# Antibody Fv variants against BTH_I0359

The target is protein BTH_I0359 from Burkholderia thailandensis.

Target sequence: MQMIYNSPNYCVVEFPPQDGHHAMNSGGYEIVDKNAQREIFIDGELAARFREHVKQLIQAEPSLDEVDEFLGQFDSLMTQPVVLH

Starting Fv, with heavy (HC) and light (LC) chains each numbered sequentially: VH: QVQLVQSGAEVKKPGASVKVSCKAFGYTFTSYRLHWVRQAPGQGLEWVGWINPSSGGTNYAQKFQGRVTMTRDTSISTAYMELSRLRSDDTAVYYCARLPASPRGDAIWGQGTMVTVSS VL: DIQMTQSPSSVSASVGDRVTIACRASESIDILLNWYQQRPGKAPQLLIYAFKTLHSGVPSRFSGSGSGTDFTLTINSLQPEDFATYYCQQNDRLSPTFGGGTKLEIK

Computed backbone of the complex, before any changes:
Amino acid sequence: MQMIYNSPNYCVVEFPPQDGHHAMNSGGYEIVDKNAQREIFIDGELAARFREHVKQLIQAEPSLDEVDEFLGQFDSLMTQPVVLH
Amino acid sequence: QVQLVQSGAEVKKPGASVKVSCKAFGYTFTSYRLHWVRQAPGQGLEWVGWINPSSGGTNYAQKFQGRVTMTRDTSISTAYMELSRLRSDDTAVYYCARLPASPRGDAIWGQGTMVTVSS
Amino acid sequence: DIQMTQSPSSVSASVGDRVTIACRASESIDILLNWYQQRPGKAPQLLIYAFKTLHSGVPSRFSGSGSGTDFTLTINSLQPEDFATYYCQQNDRLSPTFGGGTKLEIK
């Protein structure tokens, strides 16, 4: 897994696809709202669409504010508190 | 306050060009993509394209490719849309907009600029 | 590009009625669907983003639902100020597209 985005307001951790066993998945993403201390993990079709959108966004040379604005659209889905260890 | 202020109405003949301006107030102009959206009288909203004010990069709807040019001047926080080879079906209100809001930012639309193309 | 299809194109209703407006995307757009309200002679105003989240100051009689390709805007107990045109807009692609609009008229 790898942190692929980190701003004062959000971070995103990428979980790459798993190889070699009975089940493959397309990987996933953990999206964290630092201010609300809440998160969501997305996988499957939602993760695939998220990956494609991020790819397009990066090619458009976004500001941190634009990336945060995009990530903020997922706030209403973030029902789980961040677990800090 | 955050707002987008556009240039005034234009009347043009077919075959001419028009250039509409959009000045940003109250936010960091270079931090957000600026979109242009038009609306013909009695019709729906039609996306024309966007400009990244920081890089100057643009993306145009296929329908306008080759006829539209979007530019900006960061020193005065102003974006421009130029549409060439005008025809009567280009008659519309042209809006600049920062789209759409999240908890971090608001959707902001300019007041619109009426462009009338008539002989 | 993603095509956004709104229905109906117009609806007549009375104050106090419940109205639903449908929006369908040609491909999955996840949750990335916005609704705008446009009054005559005015710029559009954001109503709902991320398919269900009310923009600041929007009355609770407005609600959004759906996901993937099928989305619905619902207005419970219409008020005189709700007679306007409503547009959906996908935000899943950097090239946004709008639905054709639904004009809500007083009966």
């Amino acid at each position: 897994m790898q942190m692929i985005y980190n701003s004062p307001n959000y971070c995103v951790v990428e979980f790459p696809p798993q190889d070699g066993h009975h089940a493959m998945n397309s990987g996933g993403y953990e999206i964290v709202d630092k201010n609300a201390q809440r998160e969501i993990f997305i996988d499957g079709e939602l993760a695939a669409r998220f990956r494609e959108h991020v790819k397009q966004l990066i090619q458009a040379e976004p500001s941190l504010d634009e990336v945060d604005e995009f990530l903020g659209q997922f706030d209403s889905l973030m029902t789980q508190p961040v677990v800090l260890h | 306050q955050v707002q987008l202020v556009q240039s005034g109405a234009e009347v043009k003949k077919p075959g001419a060009s028009v250039k509409v301006s959009c000045k940003a107030f109250g936010y960091t102009f270079t931090s957000y993509r600026l979109h242009w959206v038009r609306q013909a009288p009695g019709q729906g909203l039609e996306w024309v394209g966007w400009i990244n004010p920081s890089s100057g990069g643009t993306n145009y709807a296929q329908k306008f490719q080759g006829r539209v040019t979007m530019t900006r001047d960061t020193s005065i926080s102003t974006a421009y849309m130029e549409l060439s080879r005008l025809r009567s079906d280009d008659t519309a209100v042209y809006y600049c907009a920062r789209l759409p809001a999240s908890p971090r930012g608001d959707a902001i639309w300019g007041q619109g600029t009426m462009v009338t193309v008539s002989s | 590009d993603i095509q956004m299809t709104q229905s109906p194109s117009s609806v007549s209703a009375s104050v106090g009625d419940r109205v639903t407006i449908a929006c369908r995307a040609s491909e999955s757009i996840d949750i990335l669907l916005n609704w705008y309200q446009q009054r005559p002679g005015k710029a559009p105003q954001l109503l709902i983003y991320a398919f269900k989240t009310l923009h600041s100051g929007v009355p609770s009689r407005f609600s959004g639902s759906g996901s993937g390709t099928d989305f619905t805007l619902t207005i419970n107990s219409l008020q005189p100020e709700d007679f306007a045109t409503y547009y959906c807009q996908q935000n899943d692609r950097l090239s946004p597209t709008f639905g054709g609009g639904t004009k809500l008229e007083i009966k």

All structures and binding outcomes here are computational estimates, and none has been measured.

## Variant 1

HC Arg104Phe, LC Asp30Gly and LC Lys52Asn are predicted to destabilize the complex severely relative to the starting template. There, HC Arg104 forms a salt bridge with target Asp33 and lies against target Tyr10, LC Asp30 meets target Arg49, and LC Lys52 grazes target Ser76. The variant has no reliable pose, leaving the cause unresolved.

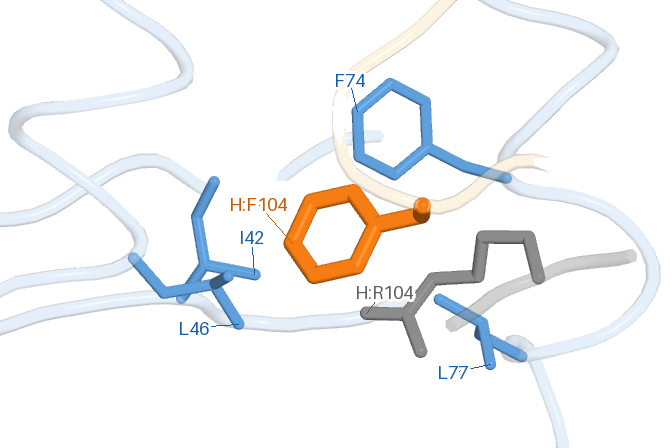
HC Arg104Phe (old side chain gray, new orange) with target Ile42, Leu46, Phe74 and Leu77 (blue), the old binder superimposed on the new pose. Dashes in these pictures mark polar contacts in a single prediction; the description keeps to bonds found in a majority of the models.

## Variant 2

With HC Arg104Tyr, LC Asp30Glu and LC Ile31Ser, predicted affinity is far lower. The model cannot place this Fv confidently. Losing the hydrophobic contact of LC Ile31 with target Phe74 and Leu77 may contribute, but no mutation is isolated.

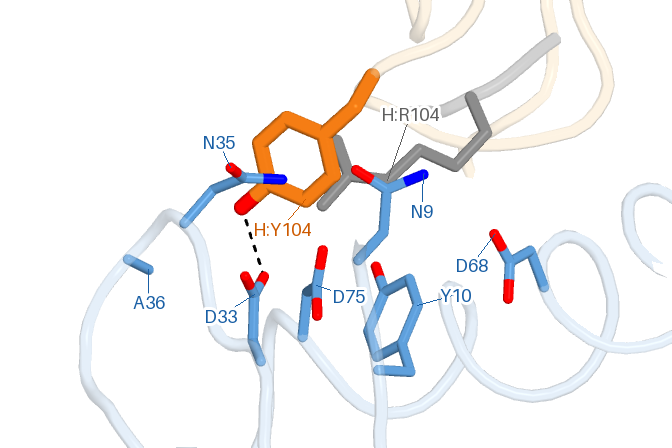
HC Arg104Tyr with target Tyr10, Asp33 and Asp68.

## Variant 3

LC Asp30Ala and LC Asp92Phe are computed to be favorable, and both enter the template. LC Phe92 gives up a salt bridge with target Arg49 to lie across target Arg49, Glu52 and His53, keeping its backbone hydrogen bond to the histidine. LC Ala30 makes little contact, while LC Arg93 gains a salt bridge with target Glu52. Broad aromatic packing may suit this helix better than one charge pair.

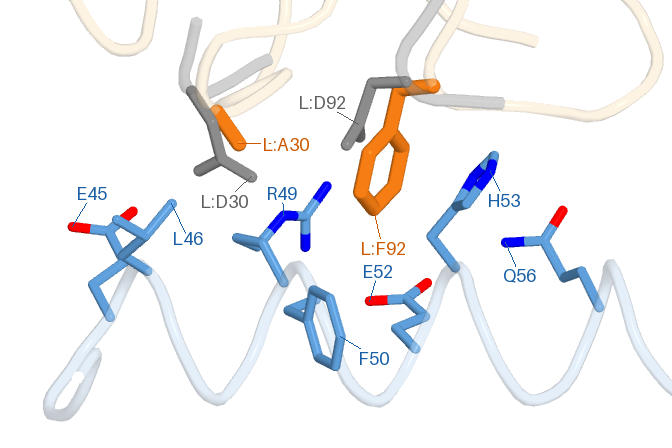
LC Asp92Phe and Asp30Ala with target Leu46, Arg49, Glu52 and His53.

## Variant 4

LC Arg93Gln probably lowers predicted affinity, so the template stands. Glutamine removes a repulsion from target Arg49 but also the salt bridge with target Glu52. Several HC contacts shift too, which blurs the explanation.

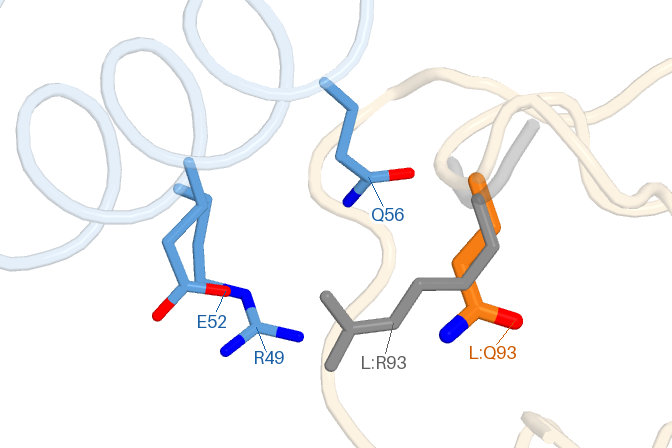
LC Arg93Gln with target Arg49, Glu52 and Gln56.

## Variant 5

HC Arg33Asn makes the Fv far less likely to bind, by the model. The arginine holds target Glu66 through a salt bridge, packing and a backbone hydrogen bond. Short, neutral asparagine cannot supply the charge pair, which may be why no dependable pose emerges.

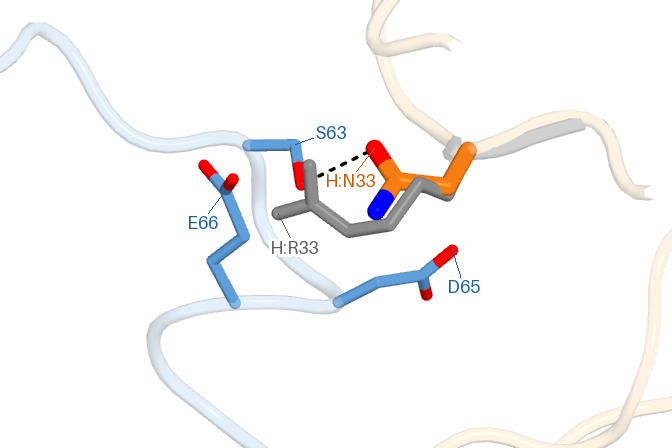
HC Arg33Asn with target Ser63, Asp65 and Glu66, the old binder superimposed on the new pose.

## Variant 6

HC Pro100Gly, Arg104Phe and Asp106Gly are predicted to stabilize the complex, and all three are carried forward. HC Phe104 rests on target Asn9 and Tyr10, where the template's arginine rests only on the asparagine. Both glycines reduce contact with target Glu69. Aromatic packing, a freer CDR-H3 or less negative charge near an acidic surface could each help. Evidently HC Phe104, also present in variant 1, is acceptable in this setting.

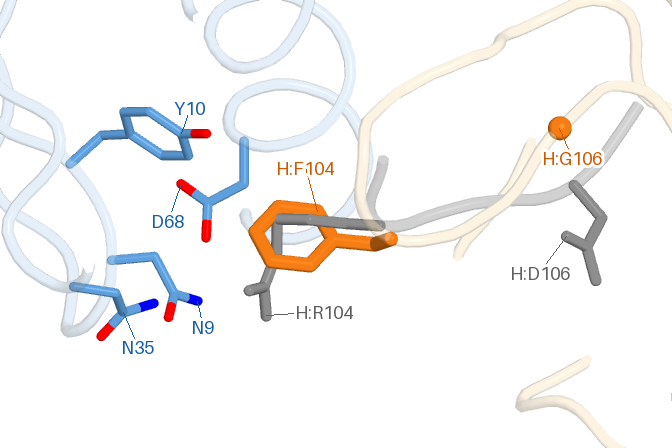
HC Arg104Phe and Asp106Gly with target Asn9, Tyr10 and Asp68.

## Variant 7

Combining HC Ser55Arg, HC Arg98Lys and LC Ser28Trp is computed to be unfavorable. HC Lys98 preserves the salt bridge with target Glu69, and LC Trp28 covers target Leu46 and Arg49. However, hydrogen bonds from HC Ser55 to target Glu61 and from the LC Ser28 backbone to target Arg49 disappear, perhaps outweighing the added packing.

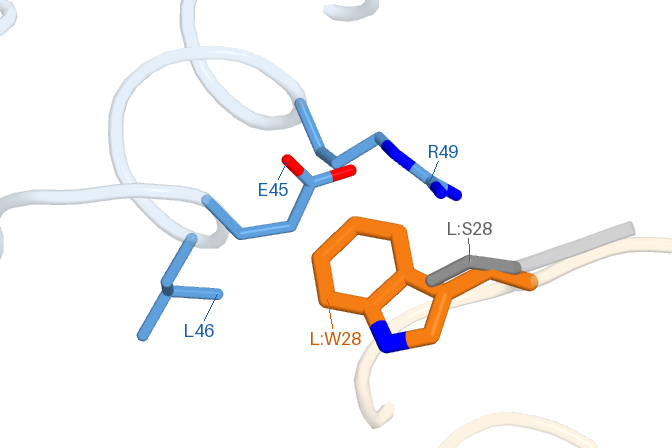
LC Ser28Trp with target Glu45, Leu46 and Arg49.

## Variant 8

HC Gly100Lys, LC Ala50Ser and LC Asn91Thr leave predicted affinity about the same and are not kept. HC Lys100 leans on target Glu69, LC Ser50 hydrogen-bonds to the target Gln73 backbone, and LC position 91 stays marginal. Lost contacts between HC Ser31 and target Asp65 may offset the gains.

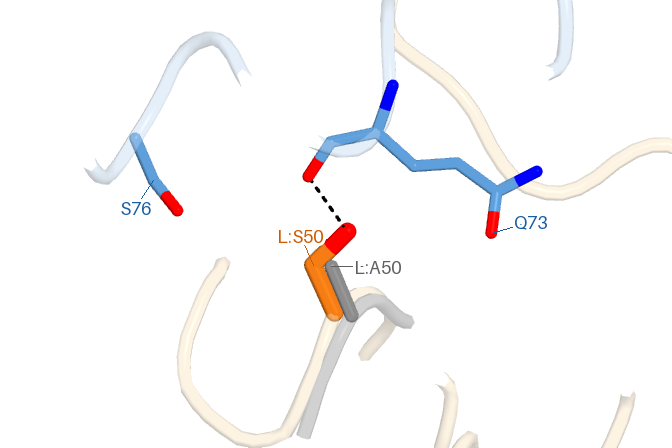
LC Ala50Ser with target Gln73 and Ser76.

## Variant 9

HC Arg33Trp with LC Leu32Thr is predicted to destabilize the complex greatly. The tryptophan spreads over target Leu57, Ala60, Pro62 and Glu66 but forms no salt bridge. The smaller threonine loses the leucine's contacts with target His53 and Phe70. Either loss could be responsible.

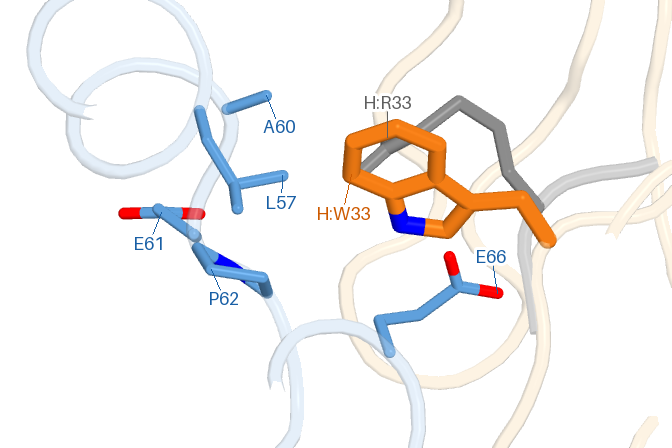
HC Arg33Trp with target Leu57, Ala60, Pro62 and Glu66.

## Variant 10

For HC Arg33His, HC Phe104His and LC Ile31Arg, predicted affinity is much lower. HC His33 hydrogen-bonds to target Glu66 without the salt bridge, HC His104 only brushes target Tyr10, and LC Arg31 surrenders the packing against target Phe74 and Leu77. A charged side chain plausibly fits that hydrophobic patch poorly.

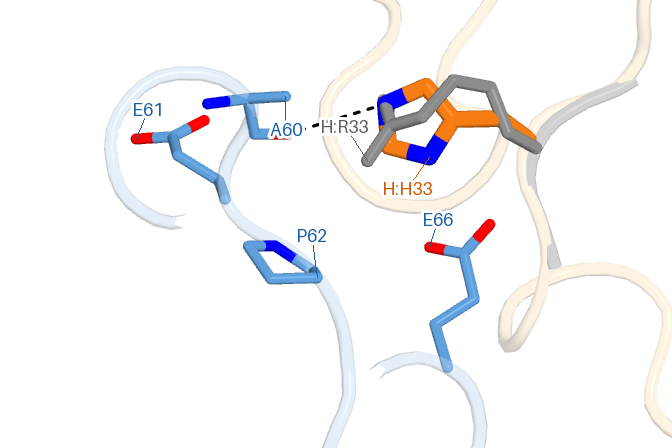
HC Arg33His with target Ala60 and Glu66.

## Variant 11

An Fv carrying HC Pro103Asn and LC Ala30Gln is less likely to bind, by the model. HC Asn103 exchanges packing on target Gly72 and Asp75 for a hydrogen bond to the aspartate, and LC Gln30 bonds to the target Leu46 backbone. These bonds may not repay the LC contacts lost at target Glu52, Phe70 and Ser76.

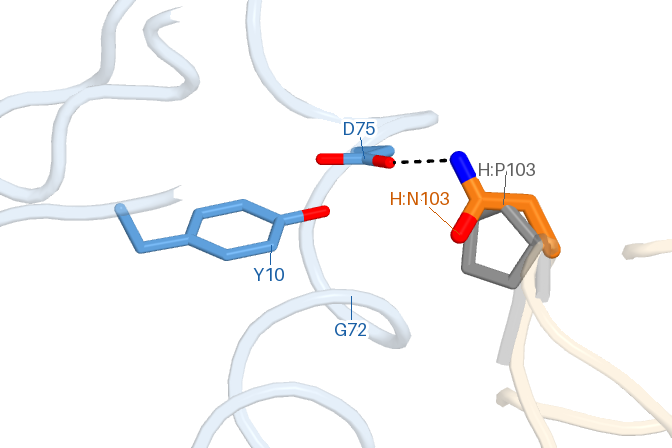
HC Pro103Asn with target Tyr10, Gly72 and Asp75.

## Variant 12

HC Pro103Arg is computed to be roughly neutral, so proline stays. Arginine replaces the proline's packing with salt bridges to target Asp33 and Asp75 and a hydrogen bond to target Tyr10. The cost of desolvating and ordering a long, charged side chain may cancel the benefit.

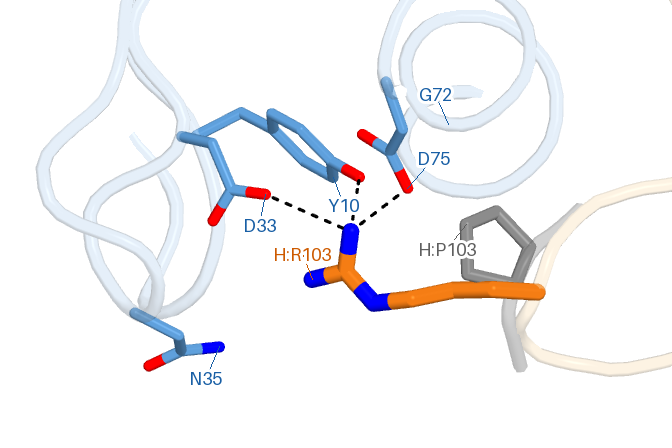
HC Pro103Arg with target Tyr10, Asp33 and Asp75.

## Variant 13

LC Phe92Ser sharply lowers predicted affinity, and the model finds no trustworthy pose. Serine is presumably too small to cover target Arg49, Glu52 and His53. This single mutation supports a major role for the ring introduced in variant 3.

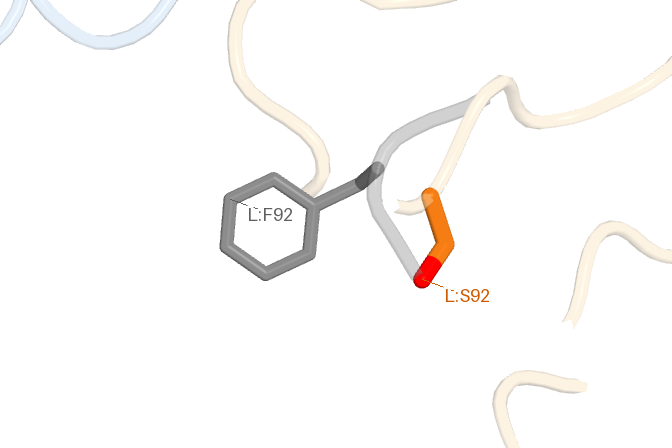
LC Phe92Ser, with the old binder superimposed on the new pose.

## Variant 14

HC Gly57Lys is predicted to stabilize the complex and joins the template. Glycine makes no consistent contact, whereas lysine reaches from CDR-H2 to hydrogen-bond with the target Gln59 backbone. HC Arg33 also gains packing on target Ala60, and LC Leu94 a backbone hydrogen bond to target Gln56. The added reach probably helps secure this end of the target helix.

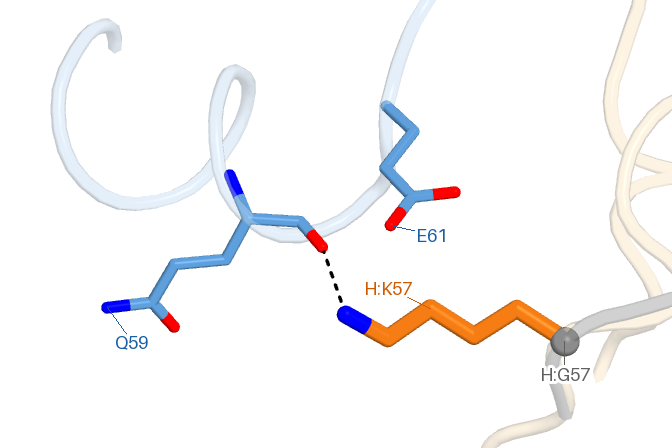
HC Gly57Lys with target Gln59 and Glu61.

## Variant 15

With LC Leu32Phe, Lys52Asn and Arg93Thr, the Fv is about as likely to bind, by the model, and the template is unchanged. LC Phe32 adds contact with target Gln73 and Phe74, while LC Asn52 draws back from target Ser76. LC Thr93 loses both the attraction to target Glu52 and the repulsion from target Arg49. These effects may balance.

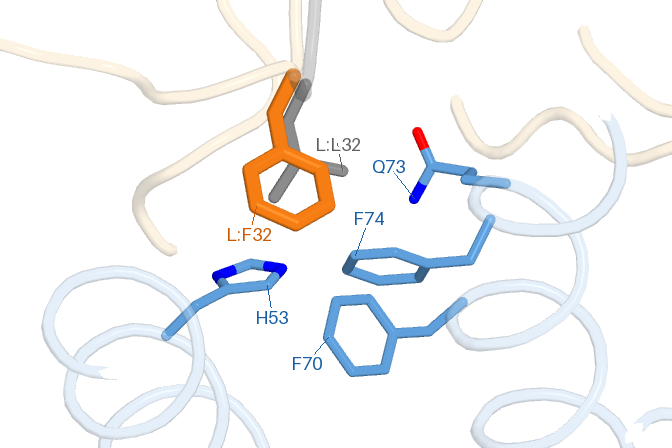
LC Leu32Phe with target His53, Phe70, Gln73 and Phe74.

## Variant 16

HC Gly100Phe, HC Ala101Val and LC Arg93Tyr together are computed to be unfavorable. LC Tyr93 trades the salt bridge with target Glu52 for a hydrogen bond to target Arg49. HC Val101 gains a backbone hydrogen bond to target Gln73, but HC Phe100 hardly engages. Some HC packing on target Glu66 and Gly72 is lost, possibly because the extra bulk shifts the loops.

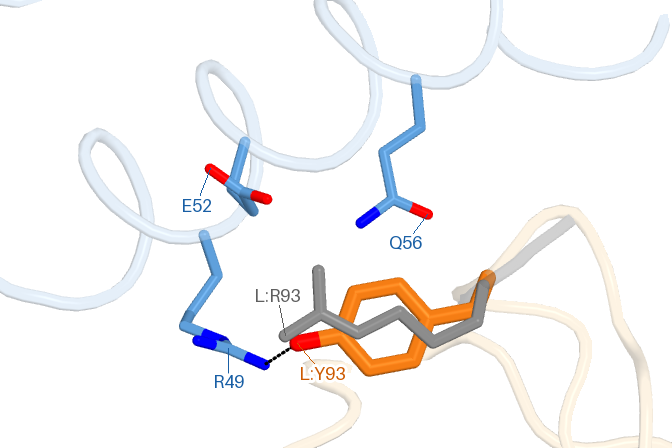
LC Arg93Tyr with target Arg49, Glu52 and Gln56.

## Variant 17

HC Ser102Arg has little effect on predicted affinity and is not adopted. It keeps contact with target Glu69 and adds a hydrogen bond to the target Asp68 backbone. Neighboring HC Pro103 loses its packing on target Gly72 and Asp75, apparently an even exchange.

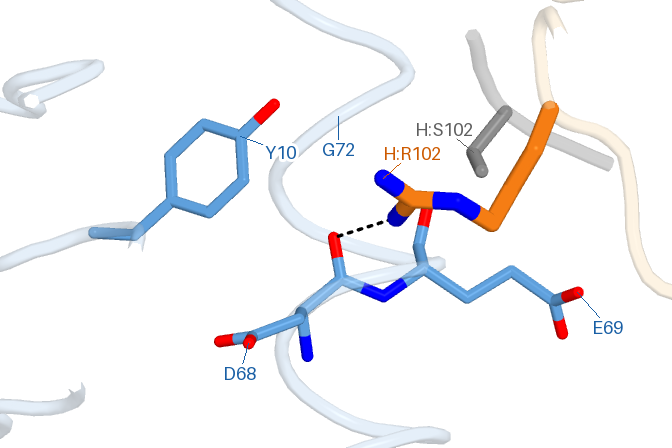
HC Ser102Arg with target Asp68, Glu69 and Gly72.

## Final template and target preferences

Variant 14 ranks best, with a confidently modelled interface and far higher predicted affinity than the start. It carries HC Gly57Lys, Pro100Gly, Arg104Phe and Asp106Gly, plus LC Asp30Ala and Asp92Phe.

Final sequence: VH: QVQLVQSGAEVKKPGASVKVSCKAFGYTFTSYRLHWVRQAPGQGLEWVGWINPSSGKTNYAQKFQGRVTMTRDTSISTAYMELSRLRSDDTAVYYCARLGASPFGGAIWGQGTMVTVSS VL: DIQMTQSPSSVSASVGDRVTIACRASESIAILLNWYQQRPGKAPQLLIYAFKTLHSGVPSRFSGSGSGTDFTLTINSLQPEDFATYYCQQNFRLSPTFGGGTKLEIK

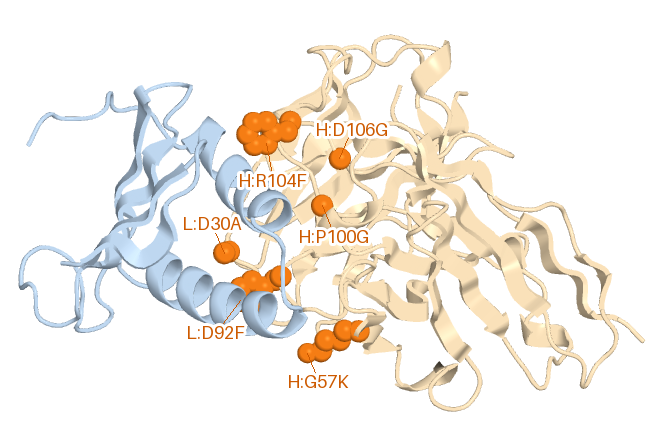
The final complex, with the target pale blue, the binder pale orange and side chains that differ from the start as orange spheres.

The predictions most clearly favor three features, each tested by a single mutation: arginine at HC 33 to pair with target Glu66, an aromatic ring at LC 92 across target Arg49, Glu52 and His53, and lysine at HC 57 to reach the target Gln59 backbone.

Less directly, combined mutations favor hydrophobic side chains at LC 31 and 32 against target Phe70, Phe74 and Leu77, and a small hydrogen-bonding residue at HC 55 beside target Glu61. They also support phenylalanine at HC 104 against target Tyr10, accompanied by glycines at HC 100 and 106.

The model disfavors removing the charge at HC 33, placing a small polar residue at LC 92, and combinations that make LC 31 or 32 polar. Extra hydrogen bonds or salt bridges from HC 102 and 103 bring no predicted gain when they displace existing packing.